# Editing an antibody Fv against a PqqD family protein

The target, a PqqD family protein from the PVC group: MRGRYFVTEKDPRYRRAASAVKRSVAGEVFLVPVTNGVADVMSLYVLNPTAEVIWDLLEEPRSLNEICEHIRQVTGEAGAHVREDCCNFLNQLEELGLVERA

The starting antibody Fv: VH: EVQLQQSGAELVRAGSSVKMSCKASGYIFLASFMNWVKQRPGQGLEWIGYIIPLNDRTKYNEKFKGKTTLTVDKSSSTAYMQLRSLTSEDSAVYFCARSGQGYRPRGMQYWGQGTTLTVSS VL: DISMTQGTSSLSARLGDRVTISCRASQDVYLYLNWYQQKPDGTVSLLIYYANKLQSGVPSRFSGSGSGTDYSLTISTLEQEDIATYFCQQDRSKPYTFGGGTKLEIK

The Fv sits mainly against the target's helical stretch from His81 to Leu96, also reaching Tyr45, Thr50, Ile54 and Glu77. Binder residues are marked heavy or light, and unmarked residues belong to the target. Numbering runs sequentially along each chain, not by an antibody scheme.

Every structure and binding effect here is a prediction, not an experimental finding. Each round edits the reference, meaning the best design so far.

## Round 1: light Y50K

Light Tyr50, in CDR-L2, lies against Asp85 and hydrogen-bonds to it. True or false: with Y50K, predicted binding falls below that of the reference.

True, and by a wide margin. The model finds no reliable pose, and the edit is dropped. Lysine could pair with aspartate, but its flexible chain probably cannot replace a ring that both covers Asp85 and positions a hydroxyl.

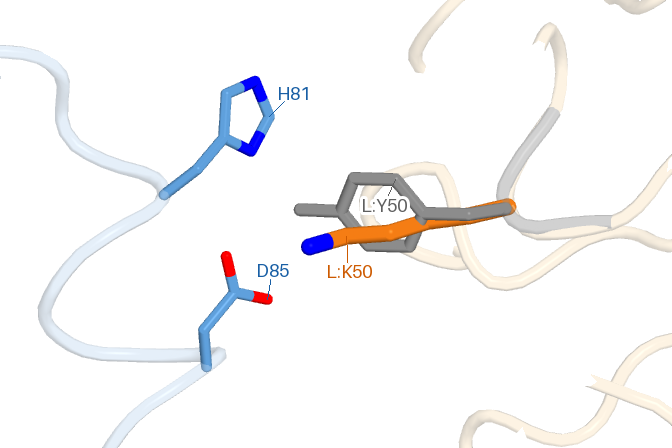
Light Y50K overlaid on the earlier pose near His81 and Asp85, with the old side chain gray, the new one orange and target residues blue. Each close-up shows one of several predicted models, with close polar atoms joined by dashes; some don't hold up in repeat predictions, and the text doesn't count them.

## Round 2: heavy R104Q and light L31I

Heavy Arg104, in CDR-H3, forms salt bridges with Glu77 and Asp85, while light Leu31, in CDR-L1, rests on His81. Do R104Q and L31I together impair predicted binding?

Yes, severely, and the pair is discarded. No dependable pose emerges, and this round alone cannot separate the lost charge from the altered branching.

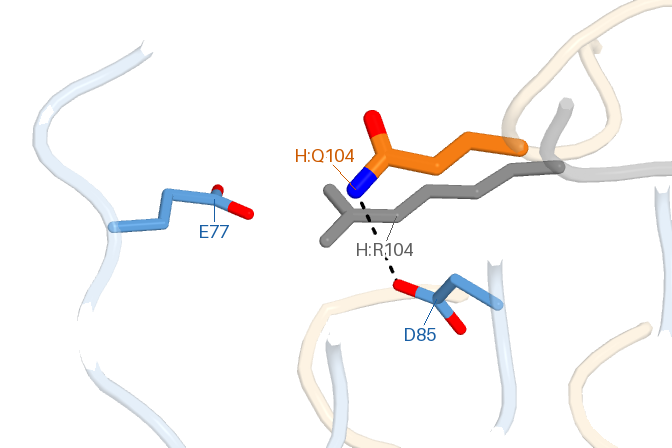
Heavy R104Q with Glu77 and Asp85.

## Round 3: heavy R104Q

Here light Leu31 stays, and only the arginine bridging Glu77 and Asp85 changes. Briefly: heavy R104Q and predicted binding?

It improves, and this variant becomes the reference. Heavy Gln104 lies against Asp85 and hydrogen-bonds to it, although heavy Asn55 loses its bond to the Leu96 backbone and heavy Lys59 leaves Glu95. A shorter, neutral donor may fit better here than arginine. The result also implicates light L31I in round 2, at least alongside this glutamine.

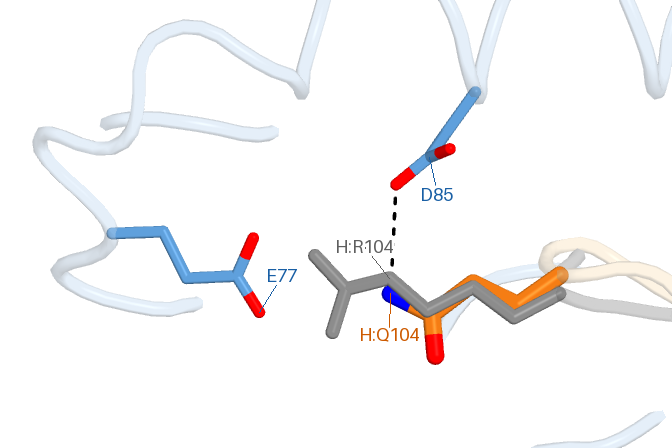
Heavy R104Q on its own, with Glu77 and Asp85.

## Round 4: heavy Y103F

Heavy Tyr103, in CDR-H3, nestles among Thr50, Ile54, Asp85 and Cys86. Does Y103F make the binder stick better in the model?

No, predicted binding is far worse, with no trustworthy pose, so tyrosine stays. Only a hydroxyl is removed, which suggests that it matters, but the modelled contacts do not show why.

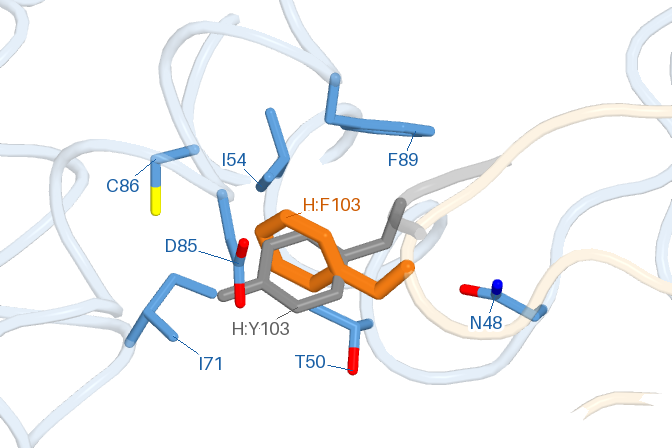
Heavy Y103F among residues including Thr50, Ile54, Asp85 and Cys86.

## Round 5: heavy G102N and light Y30S

Heavy Gly102, in CDR-H3, hydrogen-bonds through its backbone to Gln92, and light Tyr30, in CDR-L1, leans on Glu84. For predicted binding, is G102N with Y30S an upgrade or a downgrade?

A steep downgrade, and neither edit is kept. The model cannot place this variant with confidence. Asparagine may crowd the loop, or serine may leave Glu84 uncovered, and the pairing hides which matters.

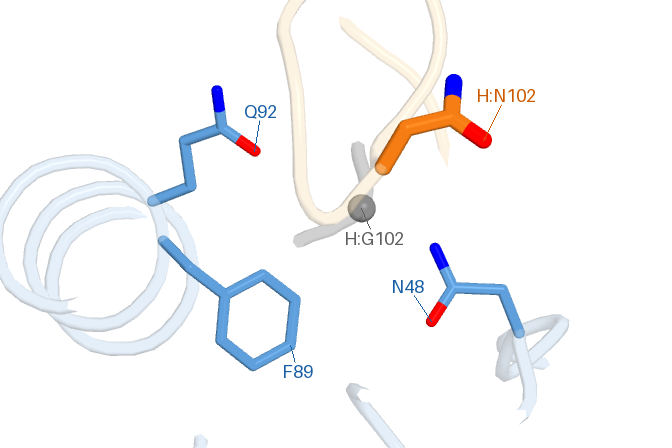
Heavy G102N near Asn48, Phe89 and Gln92.

## Round 6: heavy Y27R and I28T

In CDR-H1, heavy Tyr27 rests against Leu44, while heavy Ile28 has no lasting target contact. True or false: with Y27R and I28T, the binder is predicted to bind less well than the reference.

False; predicted binding improves, and both edits carry forward. Heavy Arg27 only grazes Met42 and Leu44, and heavy Thr28 just brushes Leu44. Such light contacts do not explain the gain, and neither edit can be credited alone.

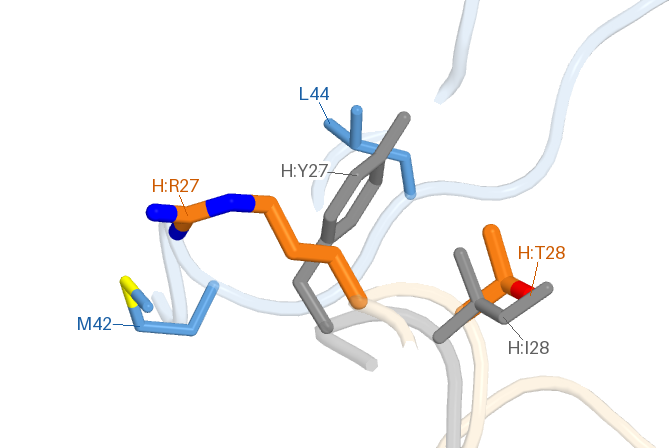
Heavy Y27R and I28T beside Met42 and Leu44.

## Round 7: light Y32L

Light Tyr32, in CDR-L1, hydrogen-bonds to Asp85 and to the backbone of Glu84 and Asp85, and lies against Asn88. Does Y32L impair predicted binding?

Yes, plainly, so the reference stands. Light Leu32 scarcely reaches Asp85, and its side chain cannot hydrogen-bond. The backbones of heavy Gly102 and heavy Tyr103 gain bonds to Tyr45 and Asn48 respectively, but these apparently do not compensate.

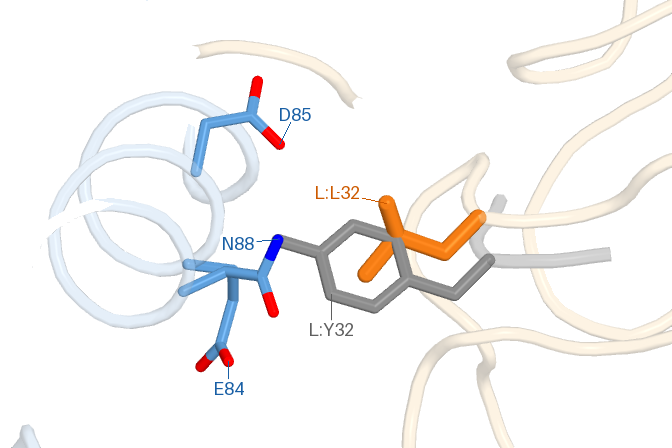
Light Y32L with Glu84, Asp85 and Asn88.

## Round 8: heavy P105L and light Y32V

Heavy Pro105, in CDR-H3, skims Asn88, while light Tyr32 engages Glu84, Asp85 and Asn88. Briefly: P105L plus Y32V, and predicted binding?

It drops sharply, and both edits are set aside. Heavy Leu105 settles against Asn88 and Gln92, but light Val32 only grazes Asn88, and heavy Gln104 no longer nestles against Asp85. Round 7 makes the missing tyrosine a likely contributor, though the leucine's own effect is unknown.

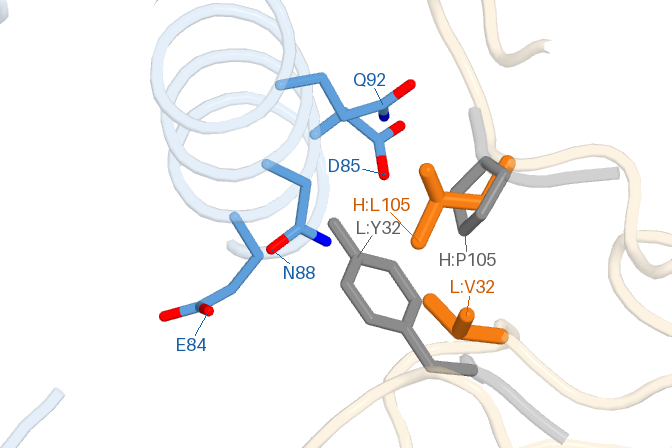
Light Y32V and heavy P105L near Glu84, Asp85, Asn88 and Gln92.

## Round 9: heavy A31V and Y103M

Heavy Ala31, in CDR-H1, touches Tyr45, and heavy Tyr103 fills the pocket lined by Thr50, Ala51, Ile54, Asp85 and Cys86. Would A31V with Y103M be expected to tighten binding?

No, predicted binding is much worse, and the pair is rejected. The pose shifts, bringing heavy Val31 against Ser43. Heavy Met103 loses Ala51 but gains Phe89 and a backbone hydrogen bond to Asn88. Heavy Gln104 and light Tyr50 both lose their packing against Asp85, a plausible cost that either edit could cause.

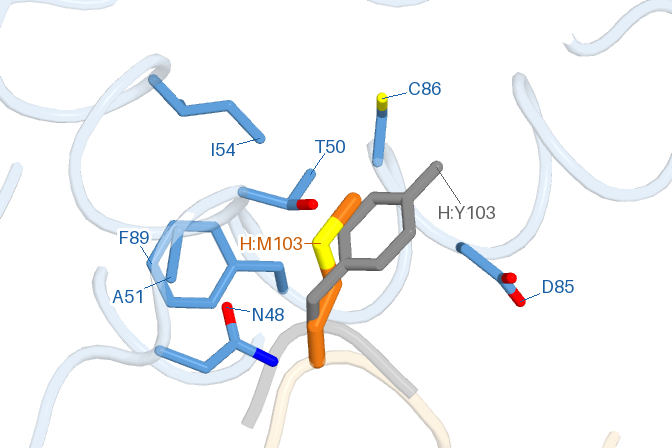
Heavy Y103M among residues including Thr50, Ile54, Cys86 and Phe89.

## Round 10: heavy Y103S

The ring of heavy Tyr103 spans the pocket from Thr50 and Ile54 to Cys86. Is Y103S a predicted upgrade or downgrade?

A large downgrade, without a credible pose, and it is not kept. Serine retains a hydroxyl but is probably too short to fill the pocket.

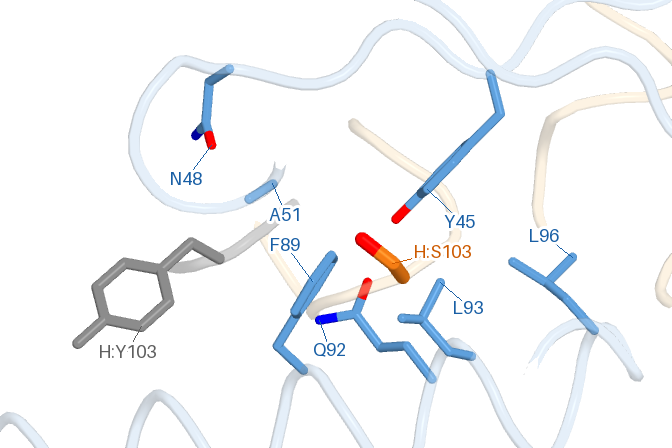
Heavy Y103S overlaid on the earlier pose, near residues including Asn48, Ala51 and Phe89.

## Round 11: heavy F33M

Heavy Phe33, in CDR-H1, presses against Glu95 and Leu96. True or false: F33M weakens predicted binding.

True, greatly, so phenylalanine remains. The model settles on no convincing pose. Methionine is also hydrophobic, which suggests that this surface needs the flat, rigid ring.

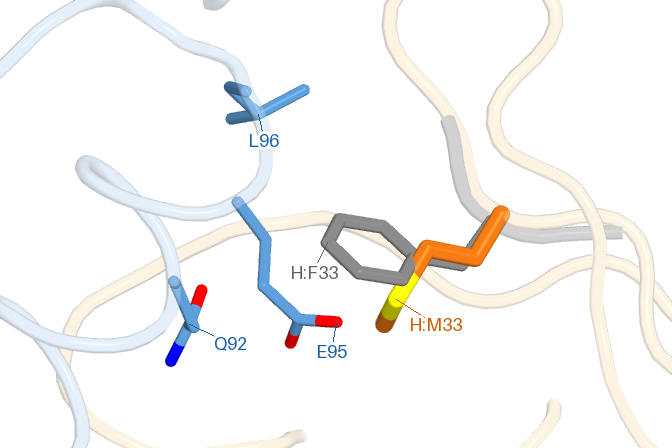
Heavy F33M overlaid on the earlier pose, with Gln92, Glu95 and Leu96.

## Round 12: heavy G102M

Heavy Gly102 meets Gln92 through a backbone hydrogen bond. Does G102M impair predicted binding?

Yes, badly; the pose is uncertain and the edit is discarded. Both side chains tried here fare poorly, although asparagine came with a second edit. The loop may need glycine's small size or backbone freedom.

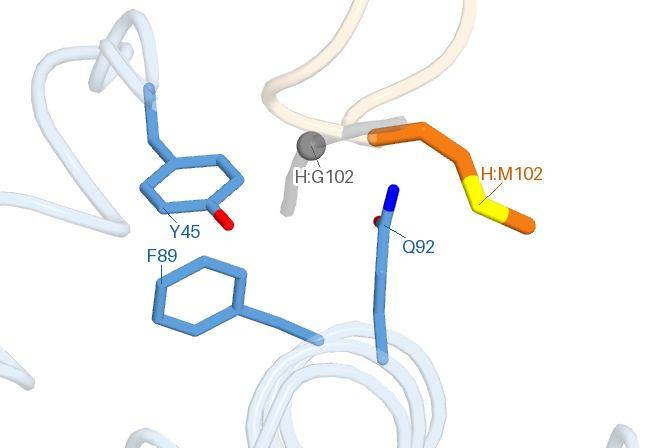
Heavy G102M near Tyr45, Phe89 and Gln92.

## Round 13: heavy P105V

Heavy Pro105 makes only glancing contact with Asn88. Briefly: P105V and predicted binding?

It improves greatly, giving a new reference. The backbone of heavy Val105 hydrogen-bonds to Gln92, while heavy Gly102 gives up that bond. Heavy Phe33 now reaches Gln92, and heavy Arg27 and heavy Gln101 bond to the Leu44 backbone. Light Tyr32 loses its bonds to the target backbone.

Replacing proline frees a backbone NH and probably lets the loop reseat. Leucine frees it too, but shows no such bond in round 8, where light Tyr32 is also missing, so side-chain shape or context may matter.

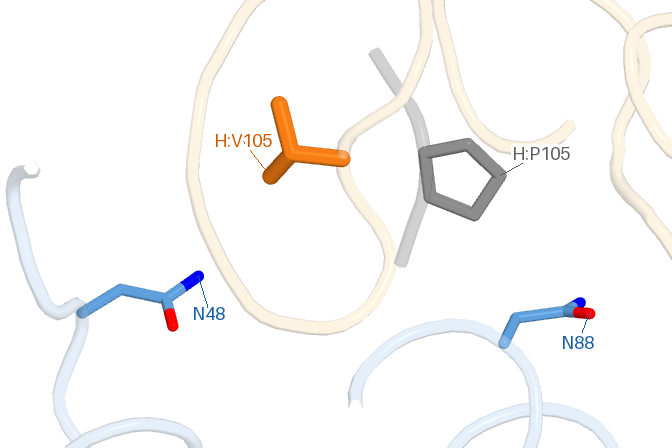
Heavy P105V near Asn48 and Asn88.

## Round 14: heavy F33D

Heavy Phe33 now covers Gln92, Glu95 and Leu96. Does F33D help the binder hold the target in the model?

No, predicted binding is far weaker, with no reliable pose, and the edit is dropped. As with methionine, the ring is gone, and a negative charge beside Glu95 probably adds repulsion.

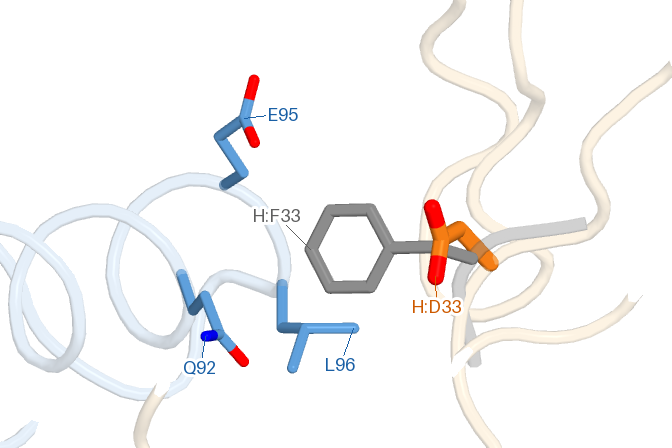
Heavy F33D overlaid on the earlier pose, with Gln92, Glu95 and Leu96.

## Round 15: heavy G26L and Y103T

Heavy Gly26, in CDR-H1, brushes Met42. Heavy Tyr103 now contacts Phe89 along with the rest of its pocket, and its backbone bonds to Asn48. Is G26L with Y103T a predicted upgrade or downgrade?

A major downgrade, and the reference holds. No secure pose is found. Threonine probably underfills the pocket, though this pair cannot rule out the leucine.

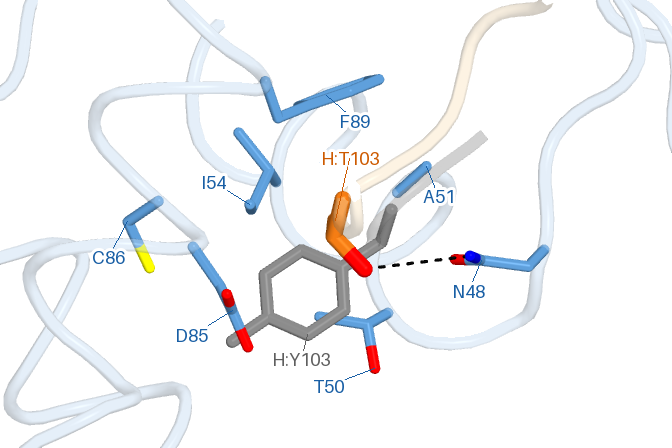
Heavy Y103T among residues including Asn48, Thr50, Ile54 and Phe89.

## Round 16: heavy Y103R

The pocket around heavy Tyr103 includes acidic Asp85 as well as Ile54, Cys86 and Phe89. True or false: Y103R lowers predicted binding.

True, drastically, and tyrosine is retained. The model cannot dock the variant convincingly. Arginine has the length, but probably lacks the right shape and would bury a charge among largely nonpolar neighbors.

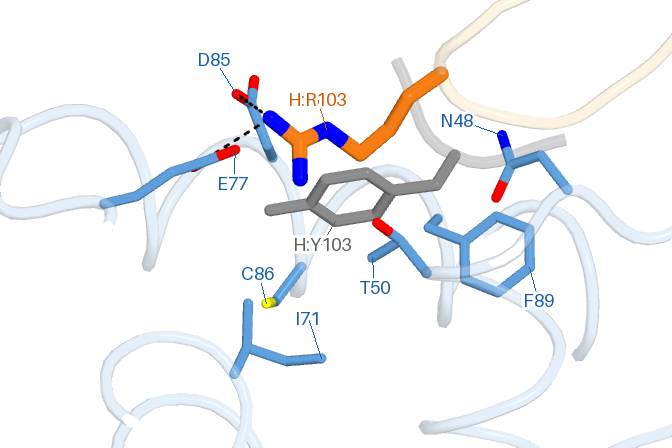
Heavy Y103R near residues including Glu77, Asp85, Cys86 and Phe89.

## Round 17: heavy G26L

Heavy Gly26 sits at the rim, just within reach of Met42. Does G26L alone impair predicted binding?

No, it stays about level, and the reference is unchanged. Heavy Leu26 likewise only grazes Met42, so its bulk appears to add little. This points to heavy Y103T as the cause of the loss in round 15.

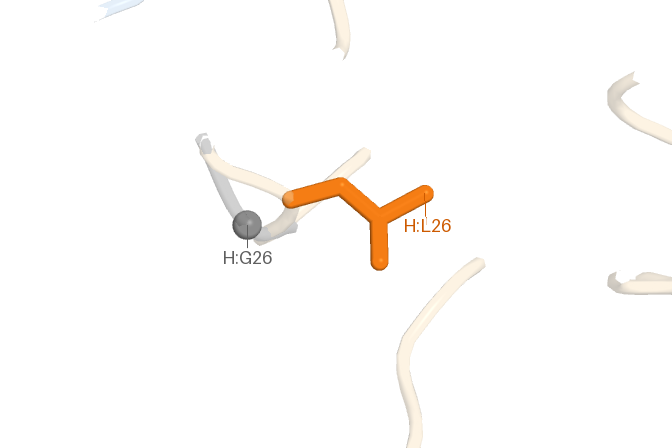
Heavy G26L, with no target residue close enough to be drawn.

## The resulting design

The best design comes from round 13 and carries heavy Y27R, I28T, R104Q and P105V. Its interface is confidently modelled, and its predicted binding is far better than that of the starting Fv.

Its sequence: VH: EVQLQQSGAELVRAGSSVKMSCKASGRTFLASFMNWVKQRPGQGLEWIGYIIPLNDRTKYNEKFKGKTTLTVDKSSSTAYMQLRSLTSEDSAVYFCARSGQGYQVRGMQYWGQGTTLTVSS VL: DISMTQGTSSLSARLGDRVTISCRASQDVYLYLNWYQQKPDGTVSLLIYYANKLQSGVPSRFSGSGSGTDYSLTISTLEQEDIATYFCQQDRSKPYTFGGGTKLEIK

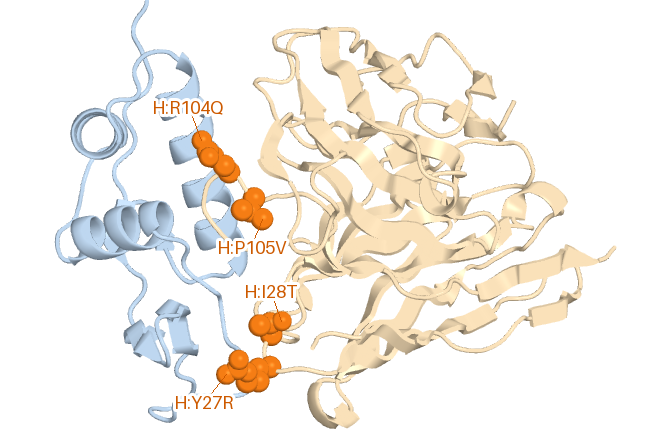
The final complex, with the target pale blue, the binder pale orange and side chains that differ from the start as orange spheres.

## What this target wants from a binder

The predictions favor tyrosine at heavy 103, filling the pocket of Thr50, Ala51, Ile54, Asp85, Cys86 and Phe89. Even phenylalanine falls short. They favor glycine at heavy 102 and valine over proline at heavy 105, with backbone bonds to Tyr45 and Gln92 respectively.

Around Asp85, they favor neutral hydrogen-bond donors: heavy Gln104, light Tyr32 and light Tyr50. Over Gln92, Glu95 and Leu96, they favor the ring of heavy Phe33. Heavy Arg27 and heavy Thr28 help as a pair near Leu44, while heavy 26 tolerates leucine. Heavy Tyr50, Asn55 and Arg57 bond to Glu95, and light Arg92 pairs with Glu84, but these positions are untested.

The predictions argue against replacing the rings at heavy 33, heavy 103, light 32 or light 50, adding a side chain at heavy 102, or putting isoleucine at light 31. They also argue against choosing positive charge simply because this face is acidic.